The target was a type II toxin-antitoxin system RelE/ParE family toxin from Verrucomicrobiota, possibly a single domain of it: MFTMHSARKEQRELVRQLVYTVITRDMSTFNPDRFKSWIKETDARFRKVSLMLRFEIRDRVVYFRVKEIRSGRVVYEFETSTRVPFDDRDVIMSVEEGTPSLR

The starting binder was a nanobody (VHH) of 125 residues: QVQLVESGGGSVQAGGSLRLSCAASGTPVSKRAMGWFRQAPGKEREGVAALIGEIGLEYYADSVKGRFTVSLDNAKNTVYLQMNSLKPEDTALYYCAATDFSSAFLSRPKSYKYWGQGTQVTVSA

The site on the target combined helix residues R12, V15, R16, V19, Y20 and I23, strand residues Y63 and V75 to E79, and loop residues V74, S81 and T82. Numbering runs sequentially along each chain, without an antibody scheme. All structures and effects reported here were computed, not measured. The starting nanobody, which served as the initial running best, could not be placed reliably on the target. Below, edited positions are always the binder's.

Design 1 carried S102→I/F105→W, both in CDR3. With the starting pose uncertain, neither old residue had known contacts. Predicted binding was about unchanged, and the edits were dropped. The larger hydrophobic side chains left the placement as unsettled as before.

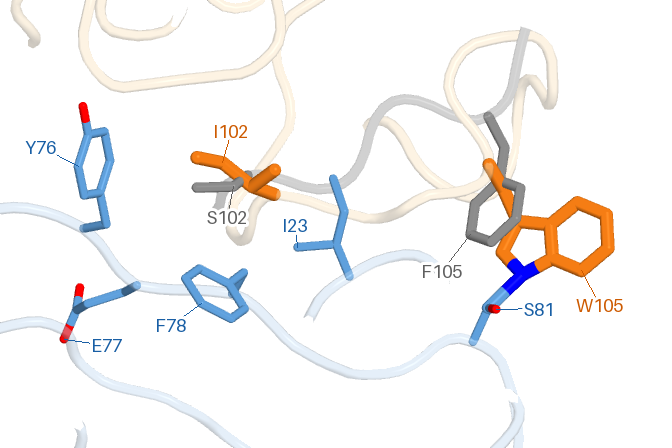
S102→I/F105→W near target I23, Y76, E77, F78 and S81, with the old binder laid onto the new pose, old side chains in gray, new ones in orange and target residues in blue. Each close-up shows one of several predicted models, with close polar atoms joined by dashes; the text goes by what most predictions agree on, which may be fewer bonds.

Design 2 tried F105→H/R108→N, again at CDR3 residues with no assignable partners. It performed much like the running best in silico and was not kept. Making the ring more polar and removing a positive charge produced no dependable pose.

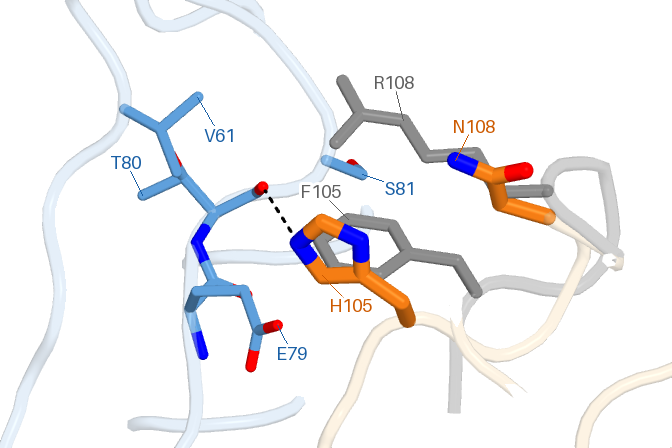
F105→H/R108→N beside target V61, E79, T80 and S81, with the old binder laid onto the new pose.

Design 3 paired Y59→F in CDR2 with R108→P in CDR3, neither old residue having established contacts. The modelled interface held roughly level, and the starting sequence stayed. The edits removed a hydroxyl and restricted the backbone, but with the pose still unresolved, this said little about what either position needed.

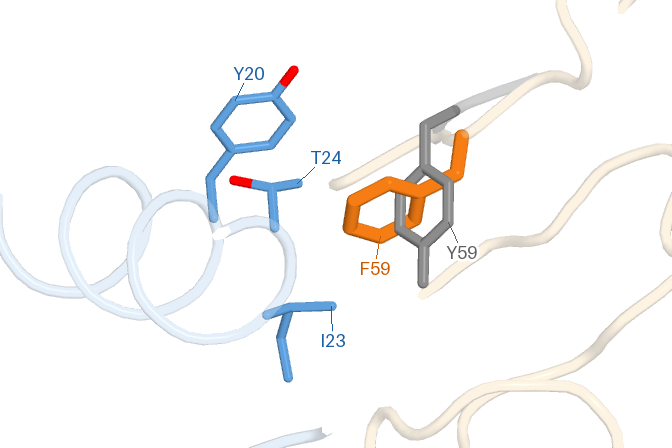
Y59→F with target Y20, I23 and T24, the old binder superposed on the new pose.

Design 4 introduced I55→K/S103→L, in CDR2 and CDR3 respectively, where the old contacts were likewise unknown. It was predicted to bind more weakly and was discarded. One edit charged a hydrophobic position and the other removed a hydrogen-bonding group, but there was no trustworthy pose to show which mattered.

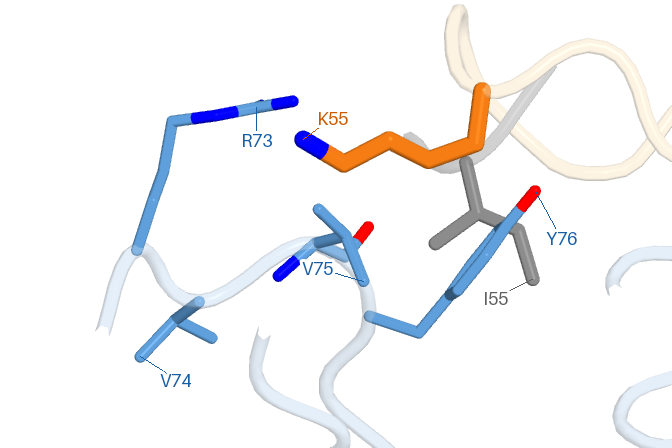
I55→K near target R73, V74, V75 and Y76, the old binder superposed on the new pose.

Design 5 made two serine substitutions, K31→S in CDR1 and F101→S in CDR3, at residues with no defined partners. The modelled interface improved, and this became the running best. The nanobody now had a credible pose, with CDR2 against the target's helix and CDR3 along its strand. Neither serine made steady contact with the target, so the contacts did not explain the gain. Shedding a long charged chain or a bulky ring may have let the loops settle, though the two effects could not be separated.

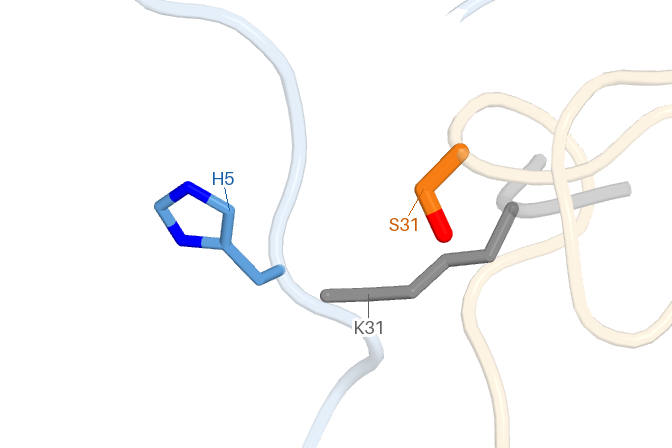
K31→S shown with target H5.

Design 6 combined E54→H in CDR2 with F105→M/L106→P in CDR3. Binder E54 had rested against target R12 and Y76, hydrogen bonding to Y76 and, through its backbone, to R16. F105 had lain against target Y63, E77 and F78, and the backbone of L106 had bonded to E79. This design underperformed in silico and was set aside. Its pose was no longer reliable. Proline lacks an amide hydrogen and could have broken the bond to E79, but losing the glutamate or the aromatic ring was also a plausible cause.

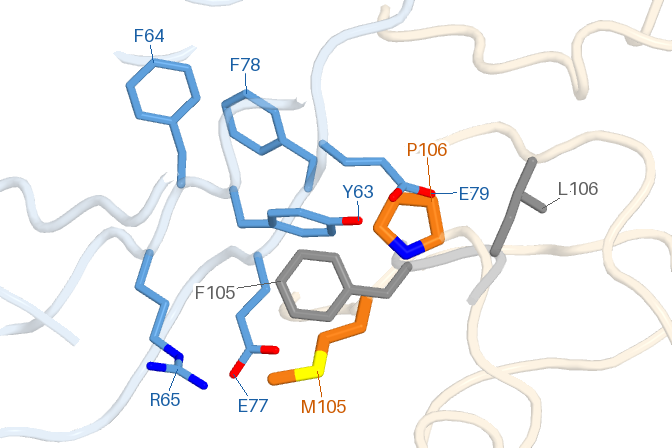
F105→M/L106→P laid onto the earlier design's pose, with target Y63, F64, R65, E77, F78 and E79.

Design 7 shortened two CDR2 side chains with I55→A/L57→V. I55 had been nestled against target V15, V19 and Y76, and L57 against V19 and F78. Predicted binding was far weaker, and the running best stood. No clear placement survived. The two old residues had together covered a hydrophobic patch between helix and strand, and trimming both probably left too little side chain to fill it.

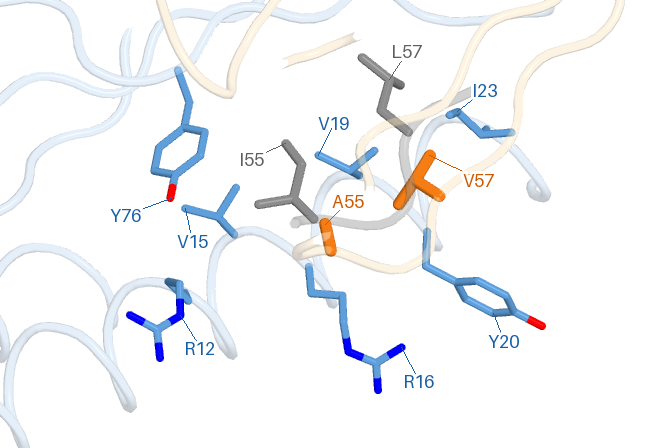
I55→A/L57→V among target R12, V15, R16, V19, Y20, I23 and Y76.

Design 8 tested I52→L/L57→F in CDR2. I52 had only grazed target Y76 and E77, while L57 had sat against V19 and F78. The modelled interface was about as good as before, and the edits were not adopted. The pose shifted, with L52 brushing target I23 and F57 resting on I23 and T24. Binder S103 gained packing with Y76 and a hydrogen bond to the E77 backbone, while E54 lost its packing with R12 and Y76, and I55 lost V15. Gains and losses apparently balanced.

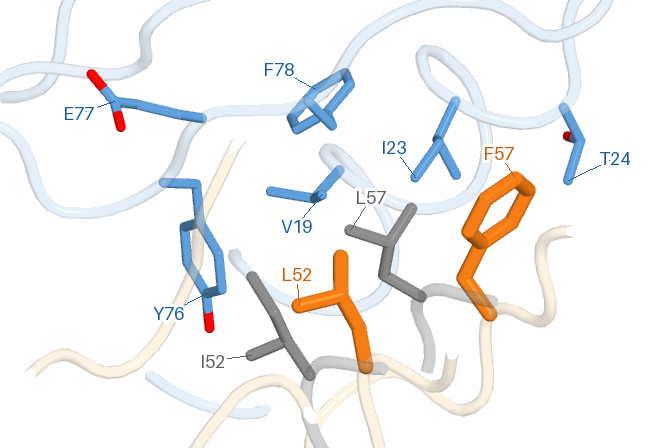
I52→L/L57→F with target V19, I23, T24, Y76, E77 and F78.

Design 9 carried I55→W/S101→I. I55 had occupied the patch formed by target V15, V19 and Y76, whereas S101 had no steady partner. The modelled interface deteriorated, so both edits were dropped. The placement became uncertain. Tryptophan may have been too large for the patch, or a bulkier residue at 101 may have disturbed CDR3.

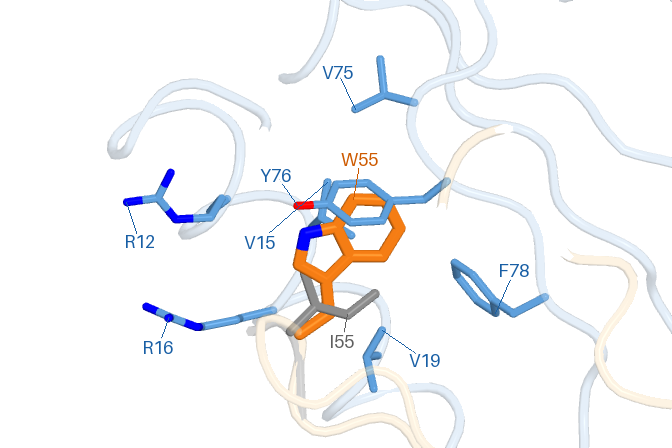
I55→W laid onto the earlier design's pose, with target R12, V15, R16, V19, V75, Y76 and F78.

Design 10 changed two CDR3 serines, S101→W/S107→Q. S101 had made no lasting contact, and S107 had lightly touched target Y63 and E79. The design was predicted to bind more weakly and was not retained. It too lacked a dependable pose. Designs with F, I or W at 101 had all gone unplaced, which suggested that a small residue suited the loop, although 101 was never changed alone.

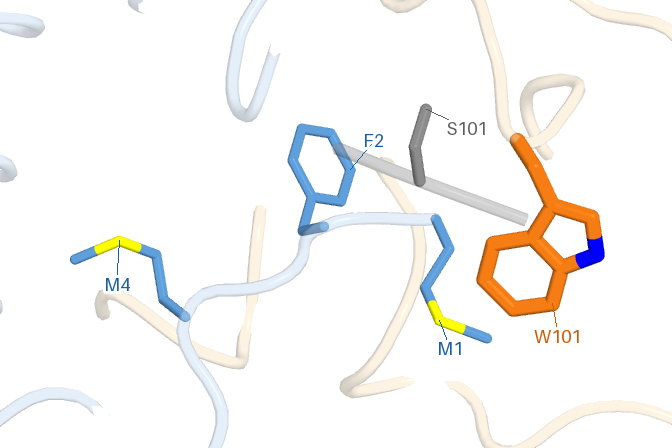
S101→W shown with target M1, F2 and M4.

Design 11 added charges with L57→K/S107→E. L57 had covered target V19 and F78, and S107 had been at the margin of Y63 and E79. It underperformed the running best in silico and was discarded. The pose could no longer be trusted. Lysine would have brought a charge onto a hydrophobic surface, and glutamate could have been repelled by target E79; either might account for the decline.

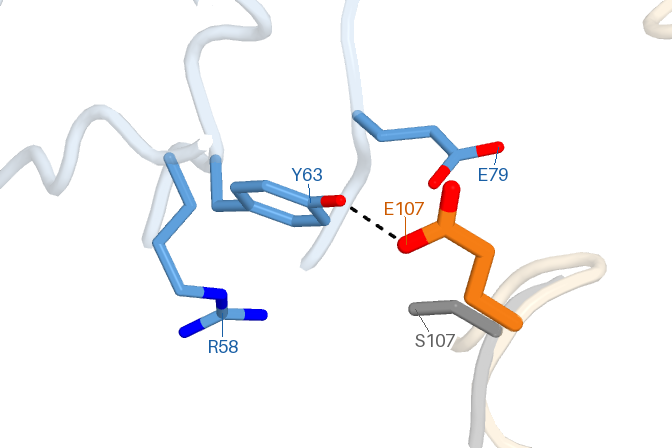
S107→E near target R58, Y63 and E79.

Design 12 made two lysine substitutions, L57→K/S103→K. L57 had contacted target V19 and F78, and S103 had pressed against E77 and hydrogen bonded to it. The modelled interface deteriorated sharply, leaving the running best in place. No reliable pose remained. Although lysine could in principle pair with E77, the close fit there may have required a short side chain. The larger drop than in design 11, which shared L57→K, suggested that S103→K was more costly than S107→E in that setting.

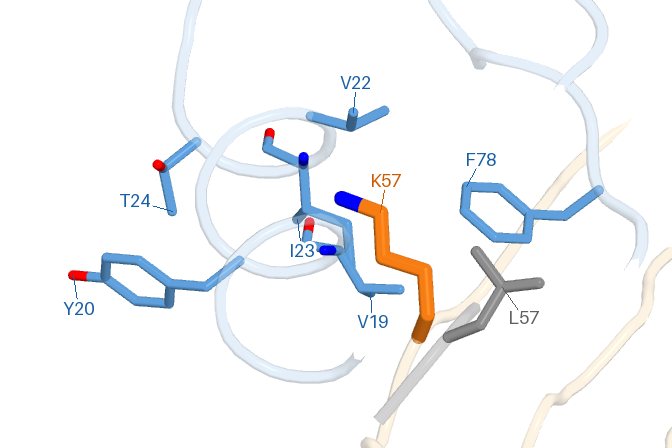
L57→K laid onto the earlier design's pose, with target V19, Y20, V22, I23, T24 and F78.

Design 13 spanned all three loops with P28→S/I55→G/D100→E. P28 in CDR1 and D100 in CDR3 had no steady contacts, while I55 had lain against target V15, V19 and Y76. Binding was predicted to be weaker, and the edits were dropped. The nanobody again lost its defined placement. Removing the side chain at 55 was the most direct explanation, though the other edits could have altered loop shape.

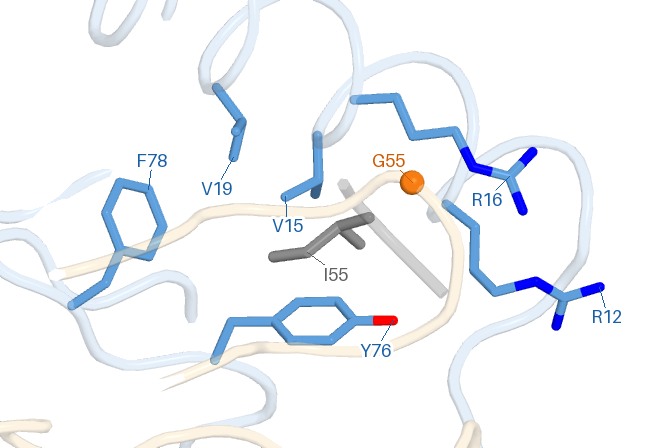
I55→G laid onto the earlier design's pose, with target R12, V15, R16, V19, Y76 and F78.

Design 14 reworked CDR2 with I55→V/G56→D/E58→A. I55 had contacted target V15, V19 and Y76; G56 had skimmed V19 and I23, and E58 had skimmed I23. This design outperformed the running best in silico and replaced it. V55 now leaned on target R16, the backbones of V55 and D56 both hydrogen bonded to R16, and A58 had no steady contact. Binder I52 gained packing with F78, and L57 moved from F78 to R16 and Y20. E54 gave up its contact with R12 and its backbone bond to R16. The loop seemed to have reseated around the arginine, perhaps helped by the nearby negative charge of D56, but no single edit could be credited.

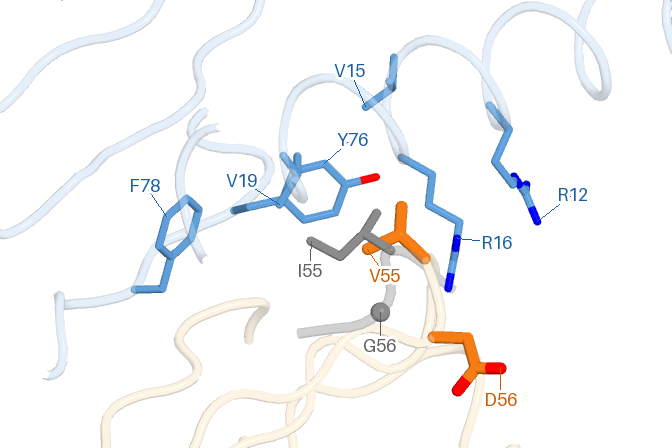
I55→V/G56→D with target R12, V15, R16, V19, Y76 and F78.

Design 15 placed aromatic rings in CDR2 and CDR3 with I52→Y/S102→F. I52 had been seated against target Y76 and F78. S102 had touched Y76, hydrogen bonded to the V75 backbone and formed a backbone-to-backbone bond with E77. The design was predicted to bind much more weakly and was discarded. Its pose was unresolved. Both old residues had fitted closely against the strand, so the rings probably crowded it, and phenylalanine also lacked the serine hydroxyl.

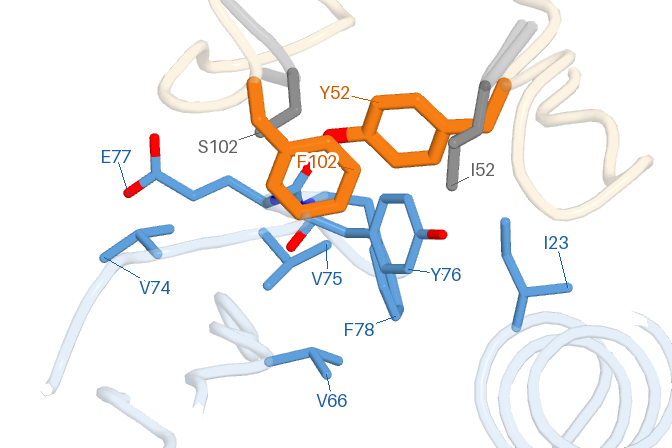
I52→Y/S102→F laid onto the earlier design's pose, with target I23, V66, V74, V75, Y76, E77 and F78.

Design 16 carried P28→T/V55→L. P28 had no steady partner, and V55 had rested on target R16 while bonding to it through the backbone. The modelled interface improved greatly, and this became the running best. L55 kept both interactions with R16 and also reached V15, V19 and Y76. Binder framework residue D62 gained a hydrogen bond to target S81, while L57 lost its packing with R16 and S102 its packing with Y76. Leucine plausibly had the reach to fill the hydrophobic patch without displacing the backbone. T28 made no steady contact, but an indirect contribution could not be excluded.

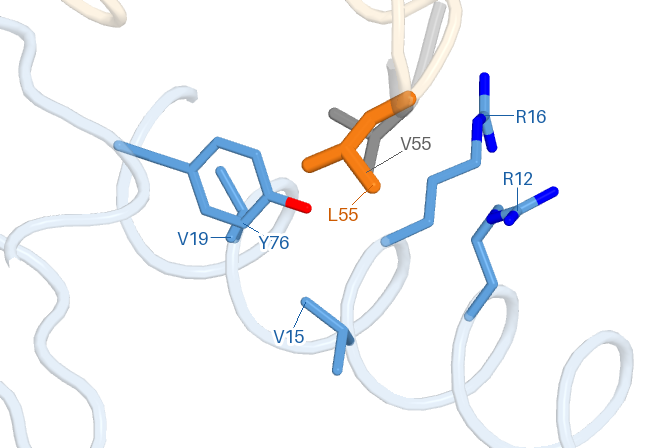
V55→L among target R12, V15, R16, V19 and Y76.

Design 16 was the overall best, differing from the start by P28→T/K31→S/I55→L/G56→D/E58→A/F101→S. It far outperformed the starting nanobody in silico, although its predicted interface was only moderately confident.

Its sequence was: QVQLVESGGGSVQAGGSLRLSCAASGTTVSSRAMGWFRQAPGKEREGVAALIGELDLAYYADSVKGRFTVSLDNAKNTVYLQMNSLKPEDTALYYCAATDSSSAFLSRPKSYKYWGQGTQVTVSA

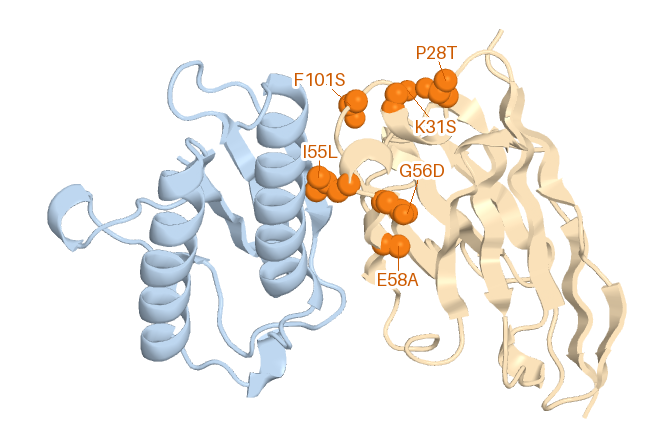
The whole final complex, with the target in pale blue, the binder in pale orange and side chains that differ from the start as orange spheres.

Taken together, the predictions favored a binder that engaged the target's helix with CDR2 and its strand with CDR3. On the helix side, they favored medium-sized aliphatic residues: leucine at 55 against target V15, R16, V19 and Y76, leucine at 57 against V19 and Y20, and isoleucine at 52 against Y76 and F78. The backbones of 55 and 56 held target R16, and binder E54 hydrogen bonded to Y76. Binder Y59 covered I23, F78 and E79 and bonded to the E79 backbone, while framework D62 and K65 bonded to S81.

Along the strand, the predictions favored small residues and an available backbone. Binder S102 and A104 paired with the backbone of target E77, S103 added a further hydrogen bond to E77, and L106 and S107 bonded to E79. The ring of binder F105 lay across Y63, E77, F78 and E79, with R108 also against Y63. Serines at 31 and 101 accompanied the first credible pose without steadily touching the target.

The predictions disfavored designs with glycine, alanine, lysine or tryptophan at 55, valine or lysine at 57, a ring at 52 together with one at 102, bulky residues at 101 or 103, proline at 106, or longer polar side chains at 107. Each of these came with other edits, so they stand as cautions about combinations more than as rules for single positions.